User: A glycine lies exposed partway along a helix at this site on a WXG100 family type VII secretion target from Glycomyces. How does the starting minibinder sit against it?

Target: MASTAEIKAQIQSAIEQVNEAAASLGNAQSQTDTAIGTGAGATQETSSSLPGEALGQWQQAKERLEEALNLYQAGAETFEQYINTI

Starting binder: MSERLRREVEELIKLAEEAAEVGKRSGYEPLAFVARNWKNALKMLLEEGDEEGAKRLARSALRALDAFSQNPHPEAEEIVRRLYEEAKRVLS

Here is the predicted structure of the unmutated complex.
């Protein structure tokens, strides 16, 4: 049966794992920015609407990554609150 | 906790505070979030004298800093490097 101290340590370990995930998310955001810049640079003189549509889809992907980060933050704060109740 | 480890943890806290500010100022929110969490956790571990906790967190930080380094954000590259070196000193 896990003690309160063991439970708190496991929750802190989970927050550390989420910190590592958030760092990987930062790397993904930077890589997406690079890809958007590359794609925009390659298609500056097109009359097609397809490159803009693709770049817009990648911009939406960045927005979803921001939402994921916000949830990581909220989850960590909620677990910190829980730790303070036990 | 040894006095040497305490000093290295205190330095890591200062760097984490700087990194959180760099993340906020540059709009690099993942860094700001992670660095704030490192700062808060390290302050608690320092106050509790939890040497093994501080070393565990430093190992986790090294993995996160490796991730940040794979596509460096220009405004954060230097503070990420400084954090990496200090986390290694906590573990040495």
């Amino acid at each position: 049966m896990a003690s309160t101290a063991e439970i708190k340590a496991q929750i802190q370990s989970a927050i550390e794992q989420v910190n590592e995930a958030a760092a990987s998310l930062g790397n993904a955001q930077s890589q997406t920015d690079t890809a958007i810049g590359t794609g925009a640079g390659a298609t500056q003189e097109t009359s097609s609407s397809l490159p803009g549509e693709a770049l817009g889809q990648w911009q939406q992907a960045k927005e979803r990554l921001e939402e994921a980060l916000n949830l990581y933050q909220a989850g960590a704060e909620t677990f910190e609150q829980y730790i303070n109740t036990i | 906790m040894s006095e040497r480890l305490r000093r290295e943890v205190e330095e890591l806290i200062k760097l984490a505070e700087e990194a959180a500010e760099v993340g906020k100022r540059s709009g690099y929110e993942p860094l700001a979030f992670v660095a704030r969490n490192w700062k808060n956790a390290l302050k608690m571990l320092l106050e509790e004298g939890d040497e093994e906790g501080a070393k565990r967190l430093a190992r986790s930080a090294l993995r996160a800093l490796d991730a940040f380094s794979q596509n460096p954000h220009p405004e954060a590259e230097e503070i990420v490097r400084r954090l990496y070196e200090e986390a290694k000193r906590v573990l040495s």

Reply: Binder helices 2 and 3 and nearby loops cover that glycine, target G26, and a helical surface including A23, E16 and E20. All structures and binding effects here are computed predictions, not experimental findings.

User: Binder L45 has no steady target contact. Is the L45M mutant predicted to bind more strongly or more weakly than the start?

Reply: More strongly, so it becomes the running best. M45 grazes target Q12 and E16 from helix 2, perhaps because flexible methionine reaches farther than leucine.

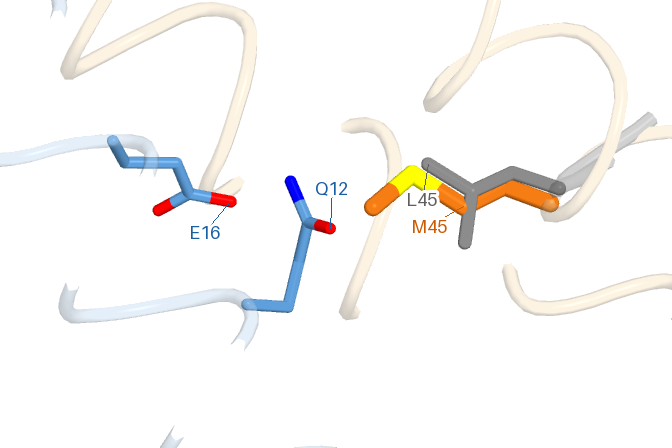
L45M near target Q12 and E16, with the old side chain gray, the new one orange and target residues blue. Throughout, dashed lines are the polar contacts of just the one model drawn; a bond that most other predictions lack is treated as absent in the text.

User: R36, in binder helix 2, forms a salt bridge with target E80. Is R36K enhancing, neutral or detrimental?

Reply: Neutral for predicted affinity, so R36 stays. Lysine loses the bridge and only brushes target E77, suggesting that this bridge contributes little.

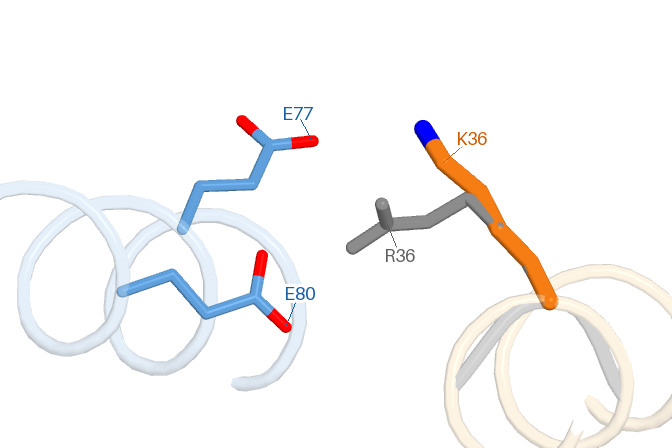
R36K near target E77 and E80.

User: P30, in binder helix 2, rests against target G26 and L69. Does P30A cost any binding?

Reply: Predicted binding holds, without a gain, so P30 stays. Alanine retains the L69 contact, which may be enough.

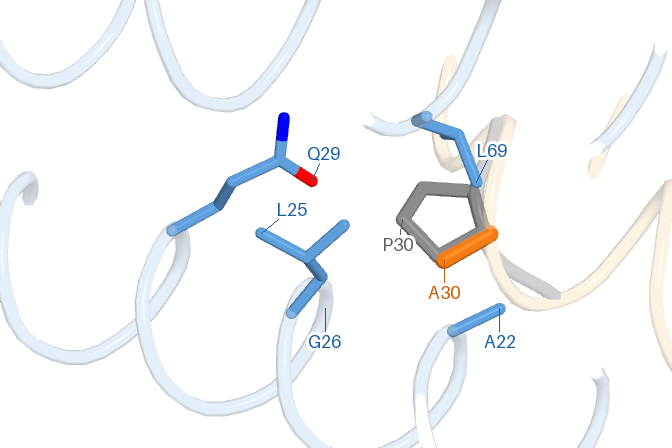
P30A near target G26 and L69.

User: Binder loop residue Y28 lies against target G26 and hydrogen-bonds to its backbone. How does Y28W affect recognition?

Reply: Modelled recognition is essentially unchanged, and Y28 stays. Tryptophan merely skims target G26 and S30, while binder N71 shifts its packing from target N27 to S30. The tyrosine's hydrogen bond seems dispensable.

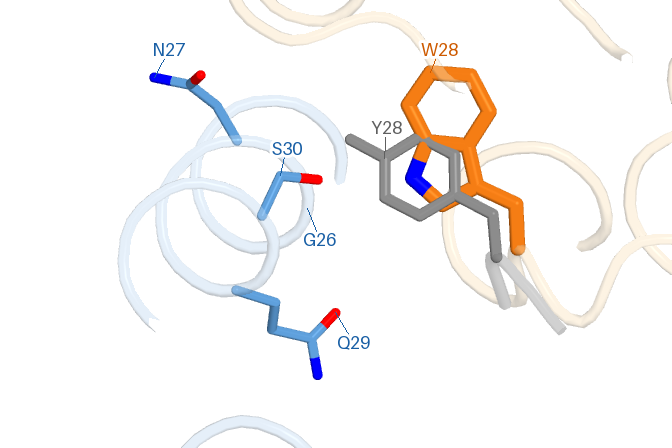
Y28W near target G26 and S30.

User: A64, in binder helix 3, touches target E20. Is the A64Q mutant stronger or weaker than the running best?

Reply: Weaker, by prediction, so it is dropped. Glutamine contacts target N19, E20 and A23 and hydrogen-bonds to E20. Contacts also form elsewhere, but binder S60 loses its E20 bond and Y28 leaves target G26. The longer side chain may shift how the helices meet.

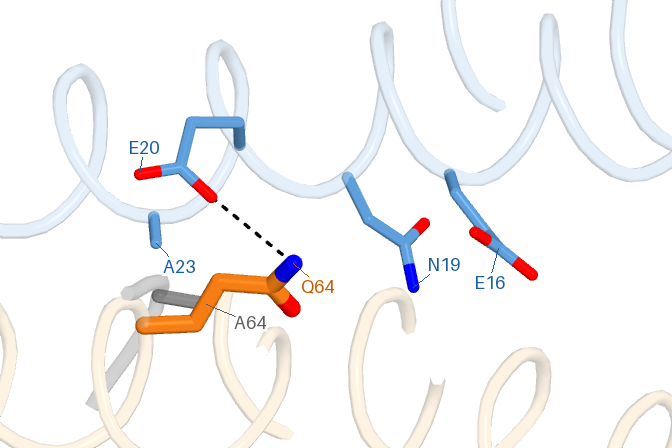
A64Q near target N19, E20 and A23.

User: Binder N40 grazes target E80, and R63, in helix 3, forms a salt bridge with target E20. How would you classify N40E with R63M?

Reply: Detrimental to predicted affinity, so neither is kept. Binder E40 has no steady contact, and M63 touches E20 without the bridge. Adding negative charge and removing positive charge probably suits this acidic surface poorly, though the two effects cannot be separated.

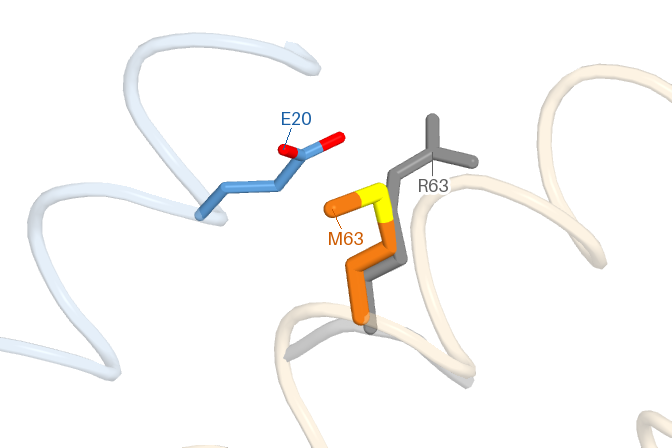
R63M near target E20.

User: F68, in binder helix 3, sits against target A23. Does F68G cost anything?

Reply: Yes, predicted binding falls sharply, and F68 stays. No reliable bound arrangement emerges. Glycine removes the ring and may also destabilise the helix.

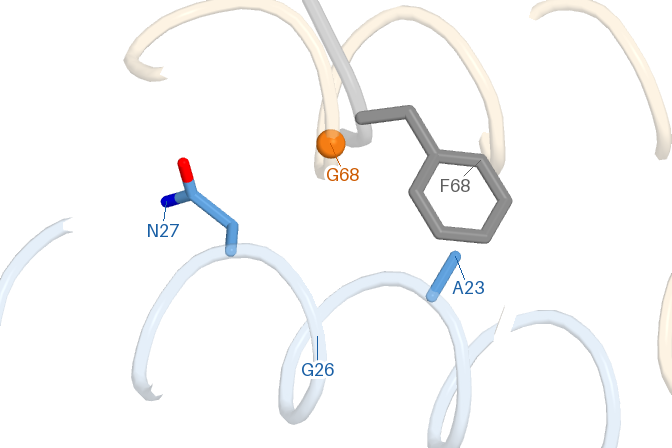
F68G near target A23, G26 and N27.

User: How does F68E, at that same contact with target A23, affect recognition?

Reply: Predicted recognition suffers badly, so it is discarded. The binder's placement is uncertain, but a charged group is plausibly a poor partner for alanine's methyl group.

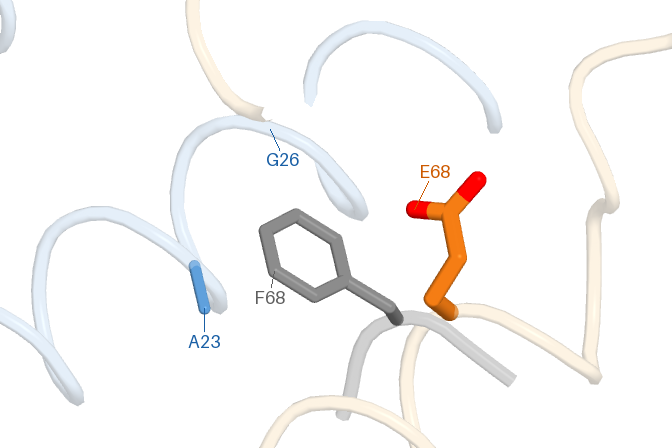
F68E near target A23 and G26.

User: W38, in binder helix 2, only brushes target N19. Is the W38F mutant stronger or weaker?

Reply: Much weaker in the prediction, with no dependable docking, so W38 stays. Its slight contact does not explain this; tryptophan may support the binder's own fold.

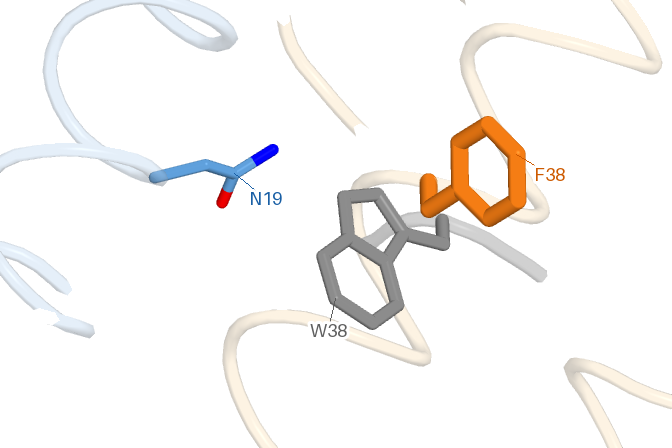
W38F near target N19.

User: F33, in binder helix 2, nestles among target V18, A22, L69, Y72, Q73 and A76, while binder L57 skims target Q12 and E16. Is F33E with L57N enhancing, neutral or detrimental?

Reply: Neutral, as modelled, so neither is kept. E33 contacts target Q73 and hydrogen-bonds to its backbone, while N57 grazes E16. New contacts, including binder M44 against target Q12, may offset the lost aromatic packing.

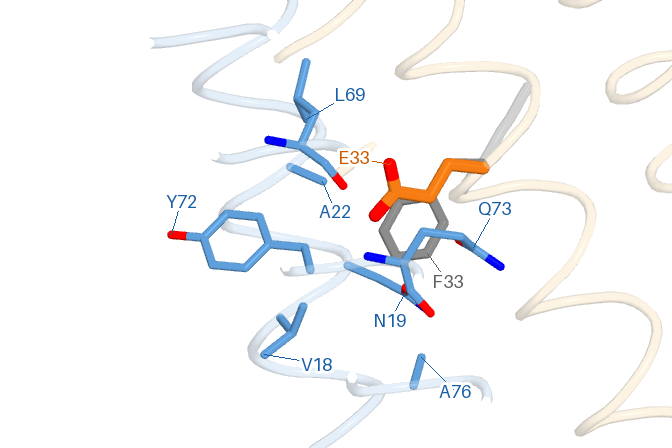
F33E near target A22, L69, Y72 and Q73.

User: F68Y puts a hydroxyl on the binder ring that meets target A23. Is there a cost?

Reply: Yes, a large predicted loss, so F68 remains. No trustworthy complex emerges. The hydroxyl may lack room or a hydrogen-bonding partner.

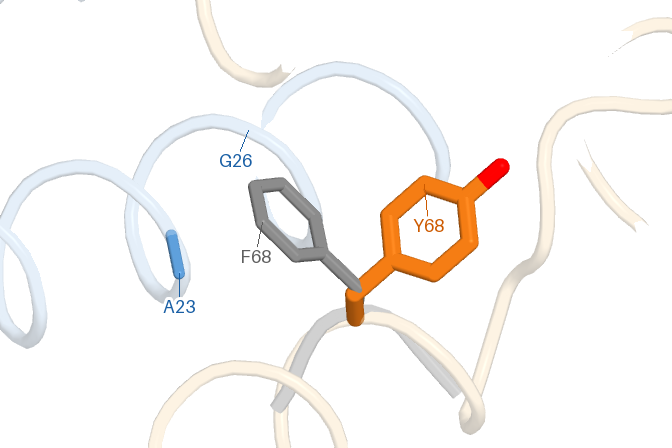
F68Y near target A23 and G26.

User: What happens to recognition with F68L, which replaces the ring against target A23 with a branched side chain?

Reply: It is predicted to suffer, and the running best stands. Leucine still meets A23, but binder Y28 loses target G26. Leucine probably fills the space less well than phenylalanine.

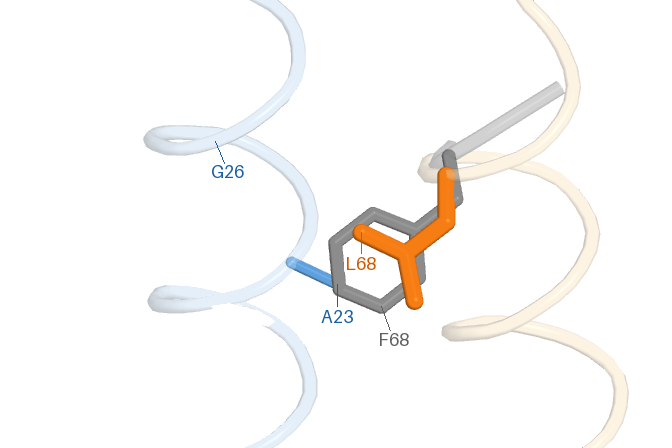
F68L near target A23 and G26.

User: Returning to binder A64, against target E20, is the A64M mutant stronger or weaker?

Reply: Weaker, as computed, so it is set aside. Methionine reaches target N19, E20 and A23, while binder Y28 loses target G26 and binder F33 loses target V18. As with glutamine, length may disturb the surrounding fit.

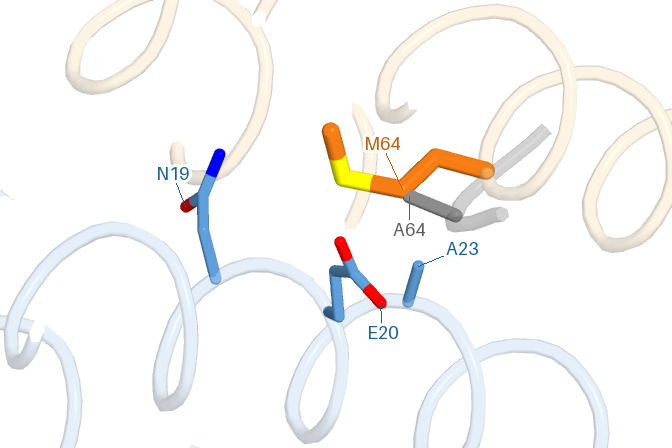
A64M near target N19, E20 and A23.

User: How would you classify F33K, replacing the binder ring that spans target V18, A22, L69, Y72, Q73 and A76?

Reply: Greatly enhancing for predicted affinity, and it becomes the running best. Lysine keeps only L69 and Q73. Binder N37 gains a hydrogen bond to target Q73 and binder S60 engages target E16, although Y28 leaves target G26. Lysine's carbon chain may preserve useful packing while its charge suits the acidic target, though it forms no salt bridge.

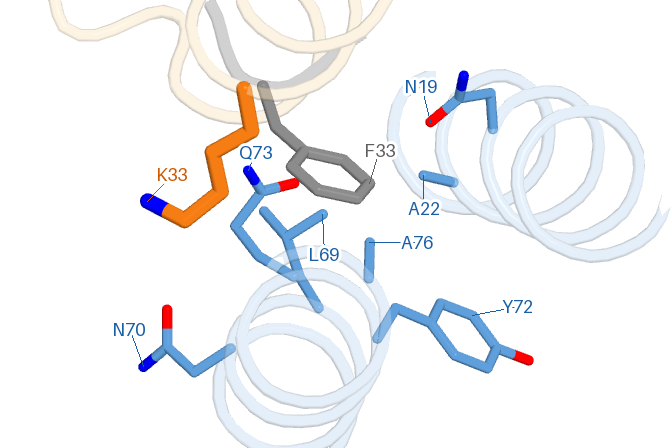
F33K near target L69, N70 and Q73.

User: Binder K33 now touches target L69 and Q73, and binder M44 touches target I83. Does K33F with M44L cost anything?

Reply: Yes, much of the predicted binding is lost, so both are dropped. Phenylalanine regains its broad packing, but binder N37 loses its Q73 bond and L44 has no steady contact. Undoing the lysine probably explains much of this; leucine's share is unknown.

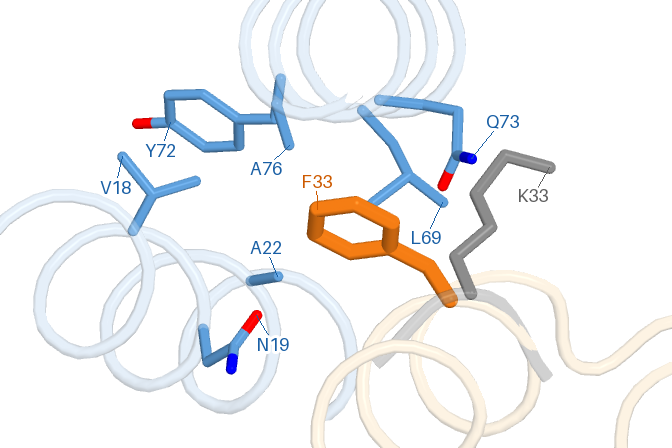
K33F near target A22, L69 and Q73.

User: How does recognition respond when K33F, again at target L69 and Q73, is paired with V80I, a binder helix 4 position without steady target contact?

Reply: Modelled recognition suffers greatly, and neither is kept. The ring packs broadly, I80 makes no steady contact, and binder N37 again loses its Q73 bond. The shared loss of lysine is the likeliest cause.

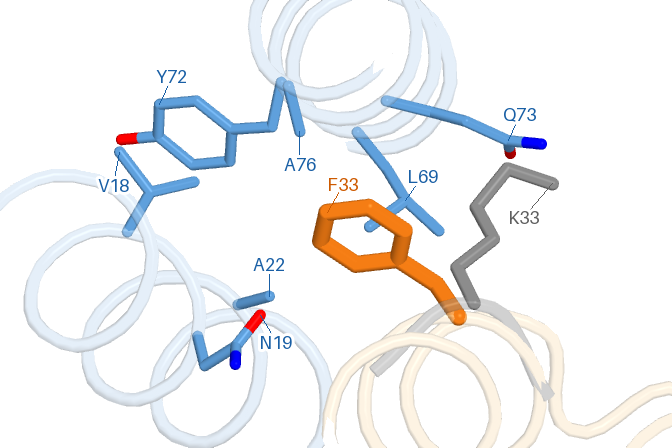
K33F near target V18, Y72, Q73 and A76.

User: Binder A64 touches target E20, while V90, in binder helix 4, has no steady contact. Is the mutant with A64T and V90I stronger or weaker?

Reply: Stronger, by prediction, making it the running best. T64 still meets E20, and I90 has no steady contact. Binder W38 gains a hydrogen bond to target E16, and binder L57 and M45 settle against target E16 and Q12 respectively, though binder R56 loses its E16 salt bridge. Compact threonine may fit where longer side chains do not, but neither substitution can be credited alone.

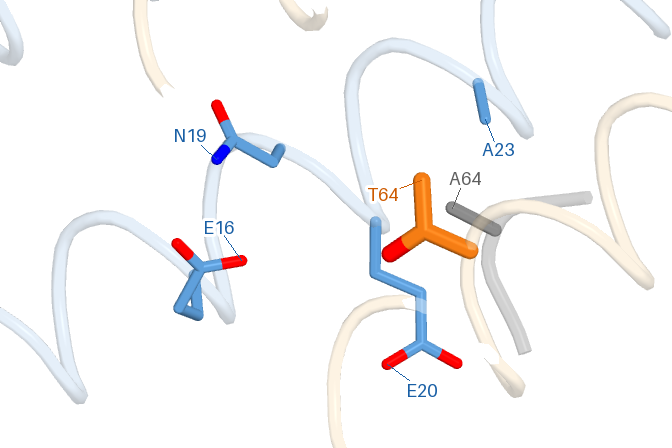
A64T near target E16, N19, E20 and A23.

User: Which design is best overall?

Reply: The one carrying L45M, F33K, A64T and V90I, predicted to bind far better than the start: MSERLRREVEELIKLAEEAAEVGKRSGYEPLAKVARNWKNALKMMLEEGDEEGAKRLARSALRTLDAFSQNPHPEAEEIVRRLYEEAKRILS

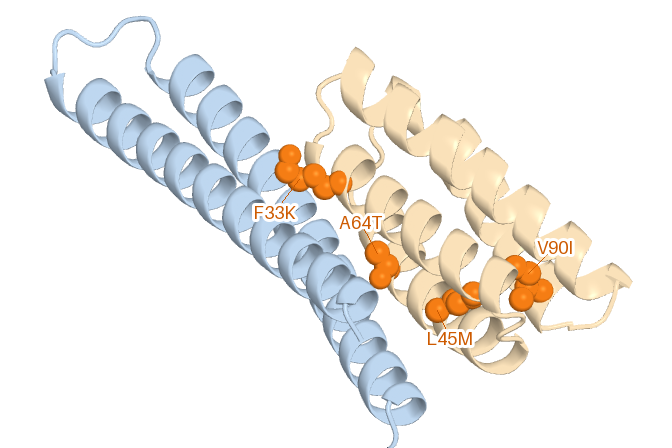
The final complex, with the target pale blue, the binder pale orange and the substituted side chains as orange spheres.

User: What does this target want from a binder?

Reply: The predictions favor lysine at binder position 33, against target L69 and Q73, and phenylalanine at 68, against target A23. They also favor tryptophan at 38 and methionine at 45, near target E16 and Q12, and a compact residue at 64 against target E20, with threonine supported only alongside V90I. Around these, binder N37 hydrogen-bonds to target N19 and Q73, and binder R36 and R63 pair with target glutamates.

The predictions argue against long side chains at 64, smaller or more polar replacements at 68, phenylalanine at 33 or 38, and N40E combined with R63M. Broader contact is a poor guide here: at both 33 and 64, side chains that touch more of the target give weaker predicted binding.